Redesigning a minibinder for a pentatricopeptide repeat-containing protein

The target is a pentatricopeptide repeat-containing protein from Ranunculales.

Target sequence: MLHDDVTFIGVLSACSYTGRVEDGMNFFESMRSKYSVEPTAEHYACVVDLLGRAGLVQKALIMIEKMPIQADAVIWGTLLGKCKMHMNMEVAEVAAKKLVQLEPQNAGHNILLSNIYAWKRR

Starting binder: LSAFEKEQKEVVKEVKSKPTLSKDEVDDALIKLGSQASSYIKRLKSSSSLSSSDFEYLSDKVNEIFVDSVSKVLDYADELNS

In silico complex, binder last:
């Protein structure tokens, strides 16, 4: 292995900062297929942010569901924020439900889920 | 810092000297740029003479140069495809 996790996070972050979604995704796929580097939670968080900034929240959801690690509240919260920004309430509902499951003591998640349902009925 | 910036510019120059770029060549260039930035930050961390504010300033400058270098490589790759 000729490269470390920090190098790949740096490149993915640069793509996110510059809004280069396709380039960032291509590099992420090379990370696994060409360089045999297993993505960590930090790498997946970078990819969710990258896709979410571009409004590709369904693709980010598929990534989260497909990844070999368990998504935490940070990843789901990031996805939810991007869904609200891009007005995608279908994916927002999925993310909010996951947040309720992960943090049942956080009443804010339940209020947020109720608001999403109300928005969808409009 | 100037040596780092020169290394970054050399990678960008090499990329721009190619009339075509494969996906592998773009990936390799981005990794070179990232590895240079990571190595420089590591050397800064090992310096006993840097305050944490000096470290933060230099780290920010390294990241600025790195992001610029990445953009130049990707802009050139986009230009070749247009």
């Amino acid at each position: 292995m000729l490269h470390d996790d920090v190098t790949f996070i740096g490149v993915l972050s640069a793509c996110s900062y510059t809004g280069r979604v396709e380039d960032g995704m291509n590099f992420f796929e090379s990370m696994r297929s060409k360089y045999s580097v297993e993505p960590t939670a930090e790498h997946y968080a970078c990819v969710v942010d990258l896709l979410g900034r571009a409004g590709l929240v369904q693709k980010a959801l598929i990534m989260i569901e497909k990844m070999p690690i368990q998504a935490d509240a940070v990843i789901w919260g990031t996805l939810l924020g991007k869904c609200k920004m891009h007005m995608n309430m279908e994916v927002a509902e999925v993310a909010a439900k996951k947040l309720v499951q992960l943090e049942p003591q956080n009443a804010g998640h339940n209020i947020l889920l109720s608001n999403i349902y109300a928005w969808k009925r409009r | 810092l100037s040596a780092f910036e020169k290394e970054q510019k050399e990678v960008v120059k090499e990329v721009k000297s190619k009339p075509t770029l494969s996906k592998d060549e773009v990936d390799d260039a981005l990794i070179k740029l990232g590895s240079q930035a990571s190595s420089y930050i590591k050397r800064l961390k090992s310096s006993s003479s840097l305050s944490s504010s000096d470290f933060e300033y230099l780290s920010d400058k390294v990241n600025e140069i790195f992001v610029d270098s990445v953009s130049k490589v990707l802009d050139y790759a986009d230009e070749l495809n247009s």

All structures and outcomes here come from computational prediction, not measurement.

Q: How does Leu74Ser, in the binder's third helix, compare with the starting design?

A: Computed binding goes down sharply, so the start remains the incumbent. Leu74 rests against target Arg20 and Asp23, whereas the serine variant cannot be placed reliably. Small, polar serine probably cannot replace leucine's cover over the carbon portions of those side chains.

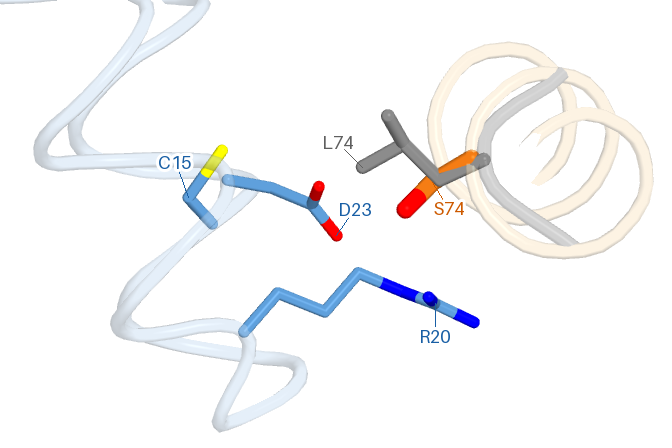
Leu74Ser overlaid on the earlier pose near target Cys15, Arg20 and Asp23, with the old side chain gray, the new orange and the target blue. Here and below, any dashes link polar atoms that lie close in one sampled model; the text follows the consensus of the predictions, so the two can differ.

Q: What does Ile31Val do in the second helix?

A: Predicted affinity is higher, making this the incumbent. Valine keeps isoleucine's contacts with target Phe8, Phe27 and Tyr35, though here it misses His3. Binder Asp27 leaves target Phe27 and gains a backbone hydrogen bond with Tyr35. A smaller nonpolar side chain may let the helix settle better against this aromatic patch.

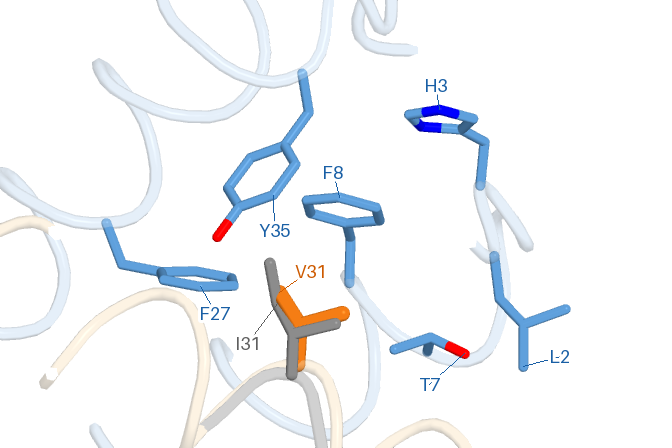
Ile31Val with target Leu2, His3, Thr7, Phe8, Phe27 and Tyr35.

Q: What happens with Asp27His and Lys42Arg in the second helix, plus Phe66Leu in the third?

A: The trial ranks far worse and is dropped. In the incumbent, Asp27 hydrogen-bonds to target Ser30 and Tyr35, Lys42 grazes Asp4, and Phe66 lies against Gly10 and Val11. The variant has no dependable placement, so contacts cannot identify the cause.

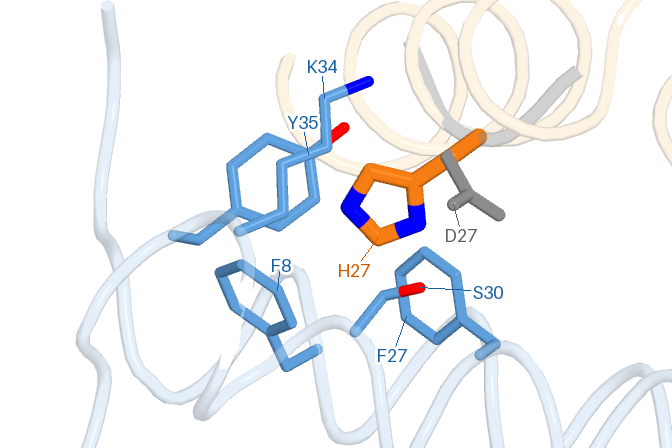
Asp27His overlaid on the earlier pose near target Phe27, Ser30, Lys34 and Tyr35.

Q: And if Asp27His and Phe66Leu come with Val67Thr instead?

A: This combination is computed to be favorable and becomes the incumbent. His27 trades the hydrogen bond to target Ser30 for broad contact with Asn26, Phe27, Ser30 and Tyr35, plausibly suiting a polar ring. Leu66 keeps only target Gly10, and Thr67, like valine, meets Ala14. Binder Ser35 gains a hydrogen bond to target Thr7, while binder Lys23 loses one to Ser30. No substitution earns sole credit. The contrast with the previous trial casts suspicion on Lys42Arg, although Val67Thr also differs.

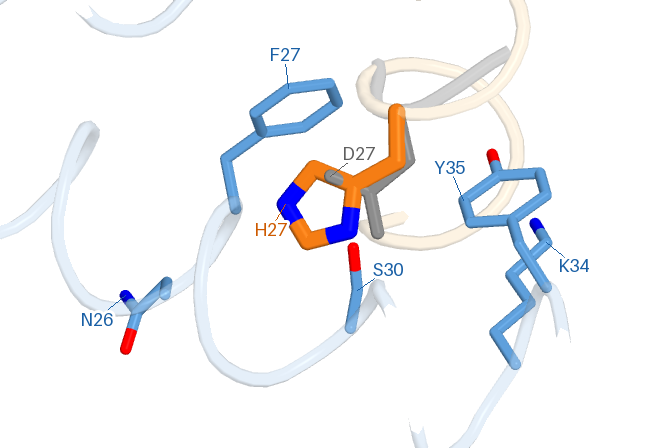
Asp27His with target Asn26, Phe27, Ser30, Lys34 and Tyr35.

Q: What is the effect of Ser2Asn, in the binder's opening loop?

A: It is predicted to be harmless but no help, and the incumbent stays. Neither polar side chain makes lasting contact with the target.

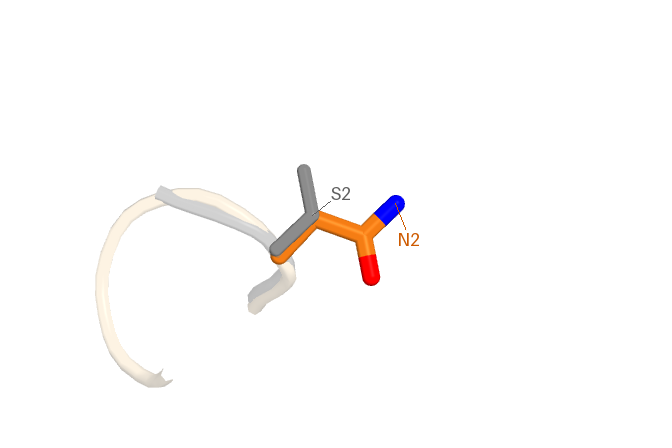
Ser2Asn, with no target residue close enough to draw.

Q: How do His27Val and Lys42Arg fare alongside Val70Met in the third helix?

A: Predicted affinity is much lower, and none is kept. The incumbent has His27's broad contacts, a salt bridge from Lys42 to target Asp4, and Val70 against target Ala14; the variant's position is uncertain. Arginine at 42 again accompanies a steep fall, but losing the ring or crowding Ala14 could also be responsible.

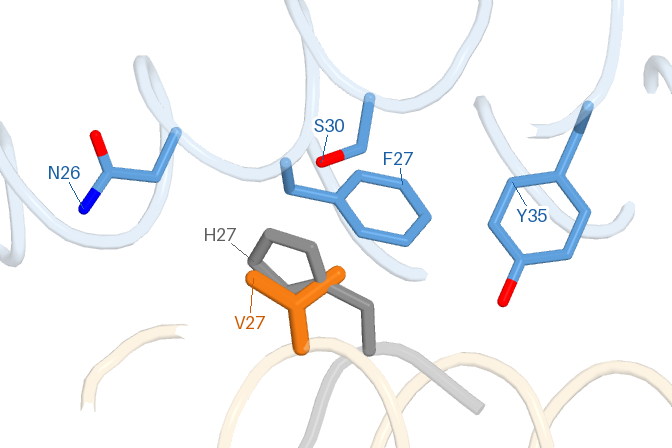
His27Val with target Asn26, Phe27, Ser30 and Tyr35.

Q: What about Leu1Pro at the binder's tip, with Tyr40Lys and Arg43Glu in the second helix?

A: Computed binding goes up greatly, and all three enter the incumbent. None of these positions touches the target steadily before or after, so contacts do not explain the gain. Lys40 and Glu43 are spaced to allow a helix-stabilizing salt bridge, but that is conjecture.

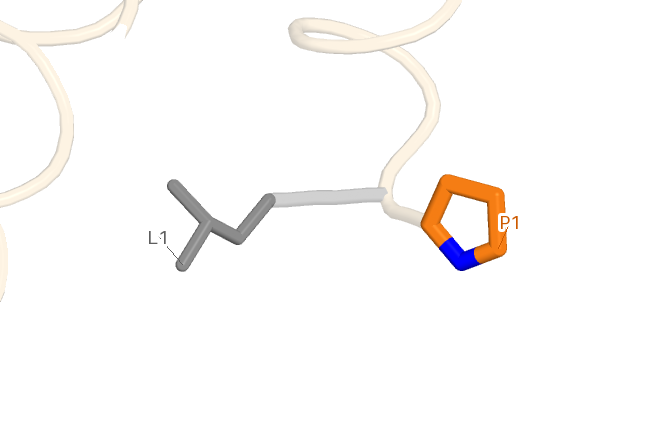
Leu1Pro, with the old binder overlaid on the new pose and no target residue close enough to draw.

Q: Where does Lys23Leu, early in the second helix, rank?

A: It ranks about level with the incumbent and is not adopted. Lys23 now only brushes target Asn26, and leucine makes no sustained contact, so there is apparently little to lose.

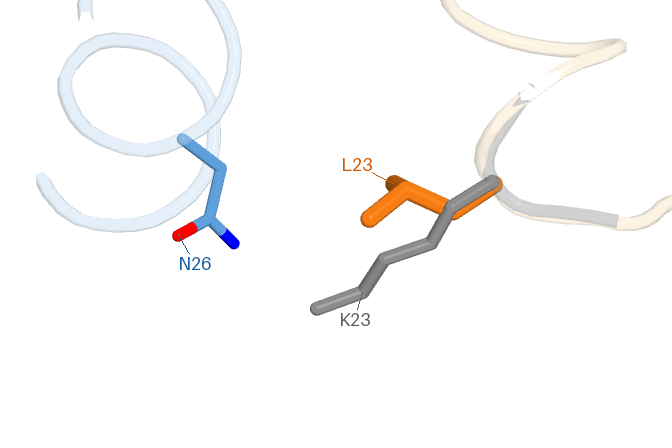
Lys23Leu with target Asn26.

Q: What comes of Leu30Phe and Ser38Asp in the second helix, together with Leu74Ile?

A: The set is computed to be strongly unfavorable and is discarded. Phe30 retains leucine's contacts with target Val11 and Phe27. Ser38's hydrogen bond to target Asp4, however, gives way to two negative charges side by side, a likely source of repulsion. Ile74 keeps target Arg20 but loses Asp23, and binder Ser35 loses its hydrogen bonds to target Thr7 and the Leu2 backbone. Any of these could contribute.

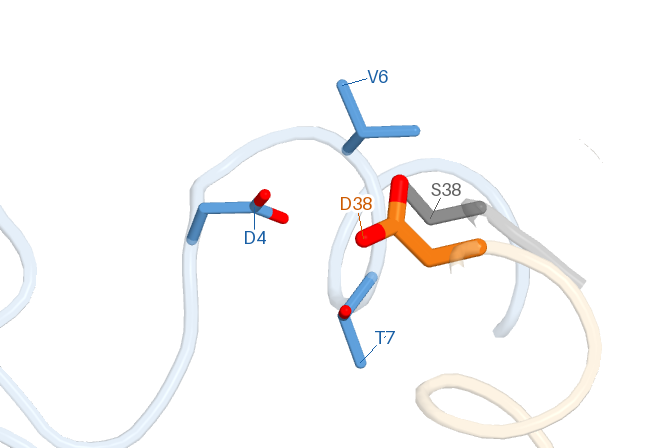
Ser38Asp with target Asp4, Val6 and Thr7.

Q: How does the second helix respond to Lys23Arg, Asp28Asn and Lys32Ile?

A: Predicted affinity is lower, so the incumbent stands. Arg23 forms a salt bridge with target Asp23 but approaches the positive Arg20. Neutral Asn28 hydrogen-bonds to target Lys34 and Tyr35, yet lacks aspartate's salt bridge to Lys34. Ile32 only skims target Met1, which lysine lay against. The new charge pair apparently cannot offset these costs.

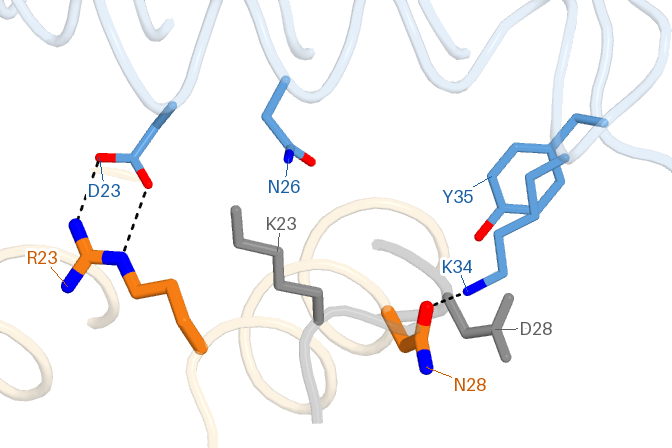
Asp28Asn and Lys23Arg with target Asp23, Asn26, Lys34 and Tyr35.

Q: What follows from Leu66Tyr, Thr67Met and Ser71Trp, all in the third helix?

A: Computed binding drops steeply, and the trial is set aside. Leu66 and Thr67 face the small target residues Gly10 and Ala14, while Ser71 lightly contacts Thr18 and Arg20. The variant finds no trustworthy arrangement on the target. Three larger side chains together may hold the helices apart.

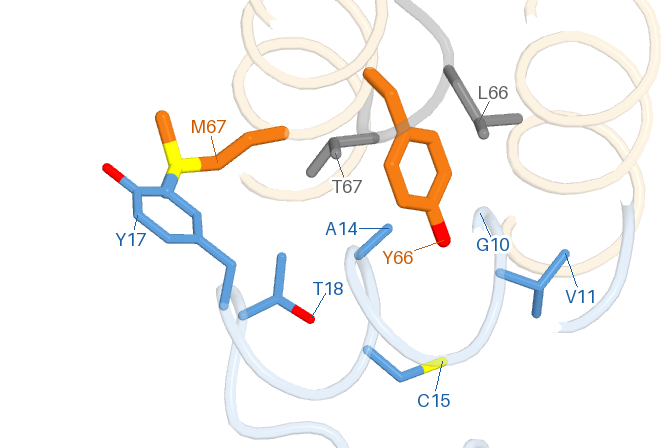
Thr67Met and Leu66Tyr with target Gly10, Val11, Ala14, Cys15, Tyr17 and Thr18.

Q: What does Tyr76Arg do, further along that helix?

A: Predicted affinity is essentially unchanged, and Tyr76 stays. Neither the aromatic ring nor the positive side chain engages the target consistently.

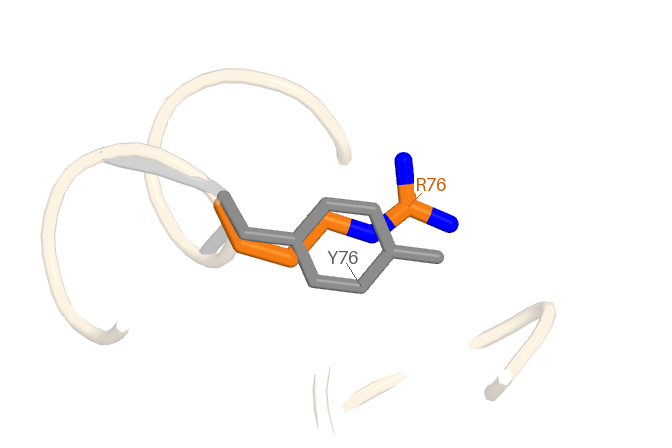
Tyr76Arg, with no target residue close enough to draw.

Q: How does Val31Ser fare?

A: It is predicted to be harmful and is not carried forward. The incumbent's valine touches target His3, Phe8, Phe27 and Tyr35. Serine hydrogen-bonds to His3 and Tyr35 but loses Phe8, and binder Asp24 loses its backbone hydrogen bond with target Lys34. Taken with Ile31Val, this suggests that the patch prefers a compact nonpolar group, even over added hydrogen bonds.

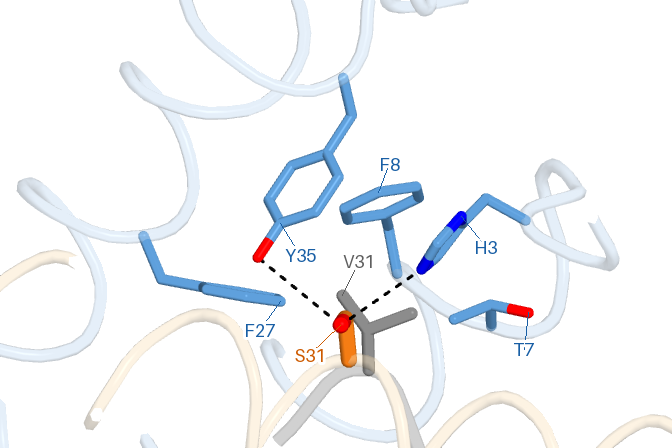
Val31Ser with target His3, Thr7, Phe8, Phe27 and Tyr35.

Q: What about Gly34Glu in the second helix, with Leu74Val and Asp78Asn in the third?

A: The variant ranks much worse, leaving the incumbent in place. Gly34 sits just within reach of target Thr7 and Val11, Leu74 covers Arg20 and Asp23, and Asp78 forms a salt bridge with Arg20. With no credible placement for the variant, crowding at 34, shorter reach at 74 and lost charge at 78 all remain possible causes.

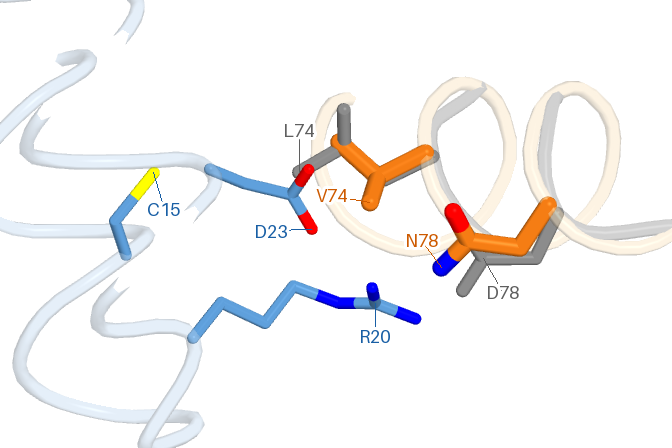
Leu74Val and Asp78Asn overlaid on the earlier pose near target Cys15, Arg20 and Asp23.

Q: What is the result of Ser71Thr?

A: Computed binding holds about steady, so Ser71 remains. Serine grazes target Thr18 and Arg20, and threonine only Thr18. Binder Asp28 and Val31 gain contact with target Met1, without evident benefit. This edge of the interface seems to tolerate an extra methyl group.

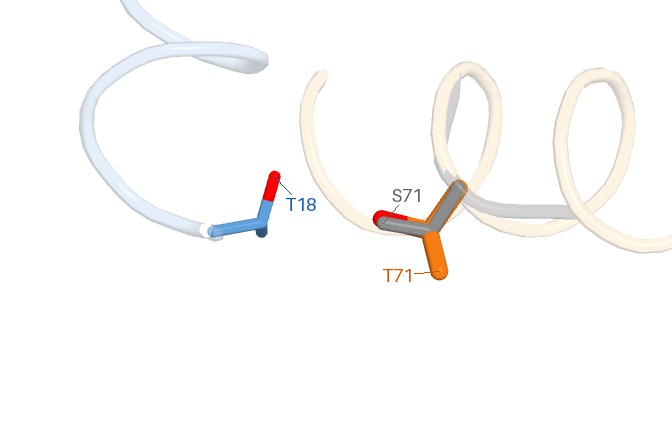
Ser71Thr with target Thr18.

Q: How do Asp28Glu, Leu30Ile and Thr67Phe perform together?

A: They rank worse and are not kept. Phe67 reaches beyond target Ala14 to Ser13 and Tyr17, and Ile30 preserves contact with Val11 and Phe27. But Glu28 loses aspartate's salt bridge to target Lys34 and hydrogen bonds with Tyr35, while binder Asp24 loosens its hold on Lys34. Glutamate's extra length may misplace the charge, though the trial does not isolate it.

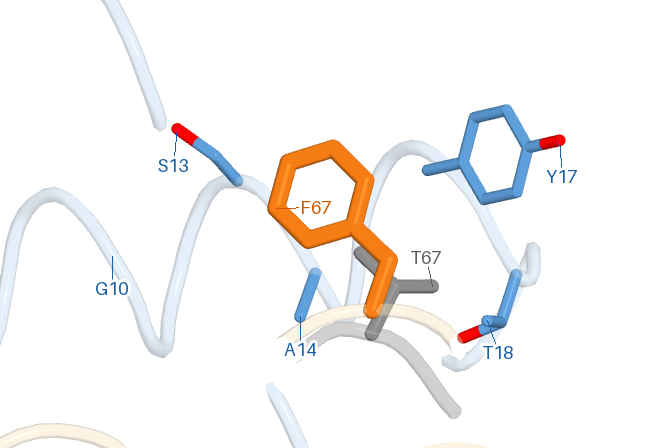
Thr67Phe with target Gly10, Ser13, Ala14, Tyr17 and Thr18.

The best design overall ranks far better than the start and has a confidently predicted interface. It carries Leu1Pro, Asp27His, Ile31Val, Tyr40Lys, Arg43Glu, Phe66Leu and Val67Thr.

Final binder: PSAFEKEQKEVVKEVKSKPTLSKDEVHDALVKLGSQASSKIKELKSSSSLSSSDFEYLSDKVNEILTDSVSKVLDYADELNS

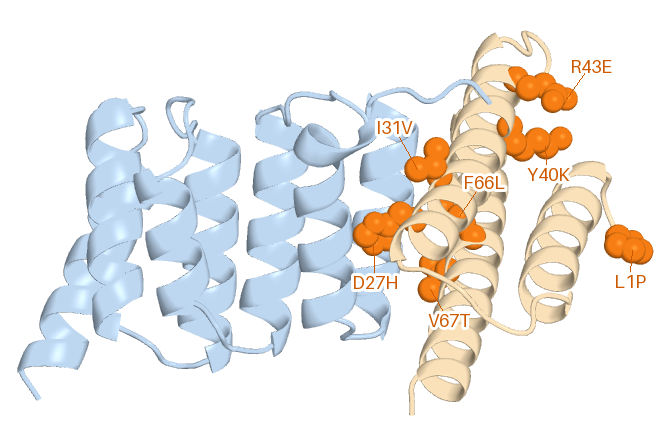
The final complex, with the target pale blue, the binder pale orange and side chains that differ from the start as orange spheres.

For this target, the predictions favor compact nonpolar residues on the binder's second helix: Val31 against target Phe8, Phe27 and Tyr35, and Leu30 against Val11 and Phe27. Beside them, binder His27 spreads its ring across the target surface, and Asp24 and Asp28 pair with target Lys34. Further along, binder Ser35 and Ser38 supply hydrogen bonds, and Lys42 meets target Asp4.

On the third helix, they favor moderately sized Leu66, Thr67 and Val70 facing target Gly10 and Ala14, with Leu74, Asp75 and Asp78 gathered around target Arg20. Binder Pro1, Lys40 and Glu43 are favored as a group despite lying outside the interface.

The clearest substitutions to avoid are serine at binder positions 31 and 74. Combined trials also caution, less firmly, against replacing Asp28, putting negative charge at 38 or arginine at 42, and adding bulk at 34 or along the third helix's contact face.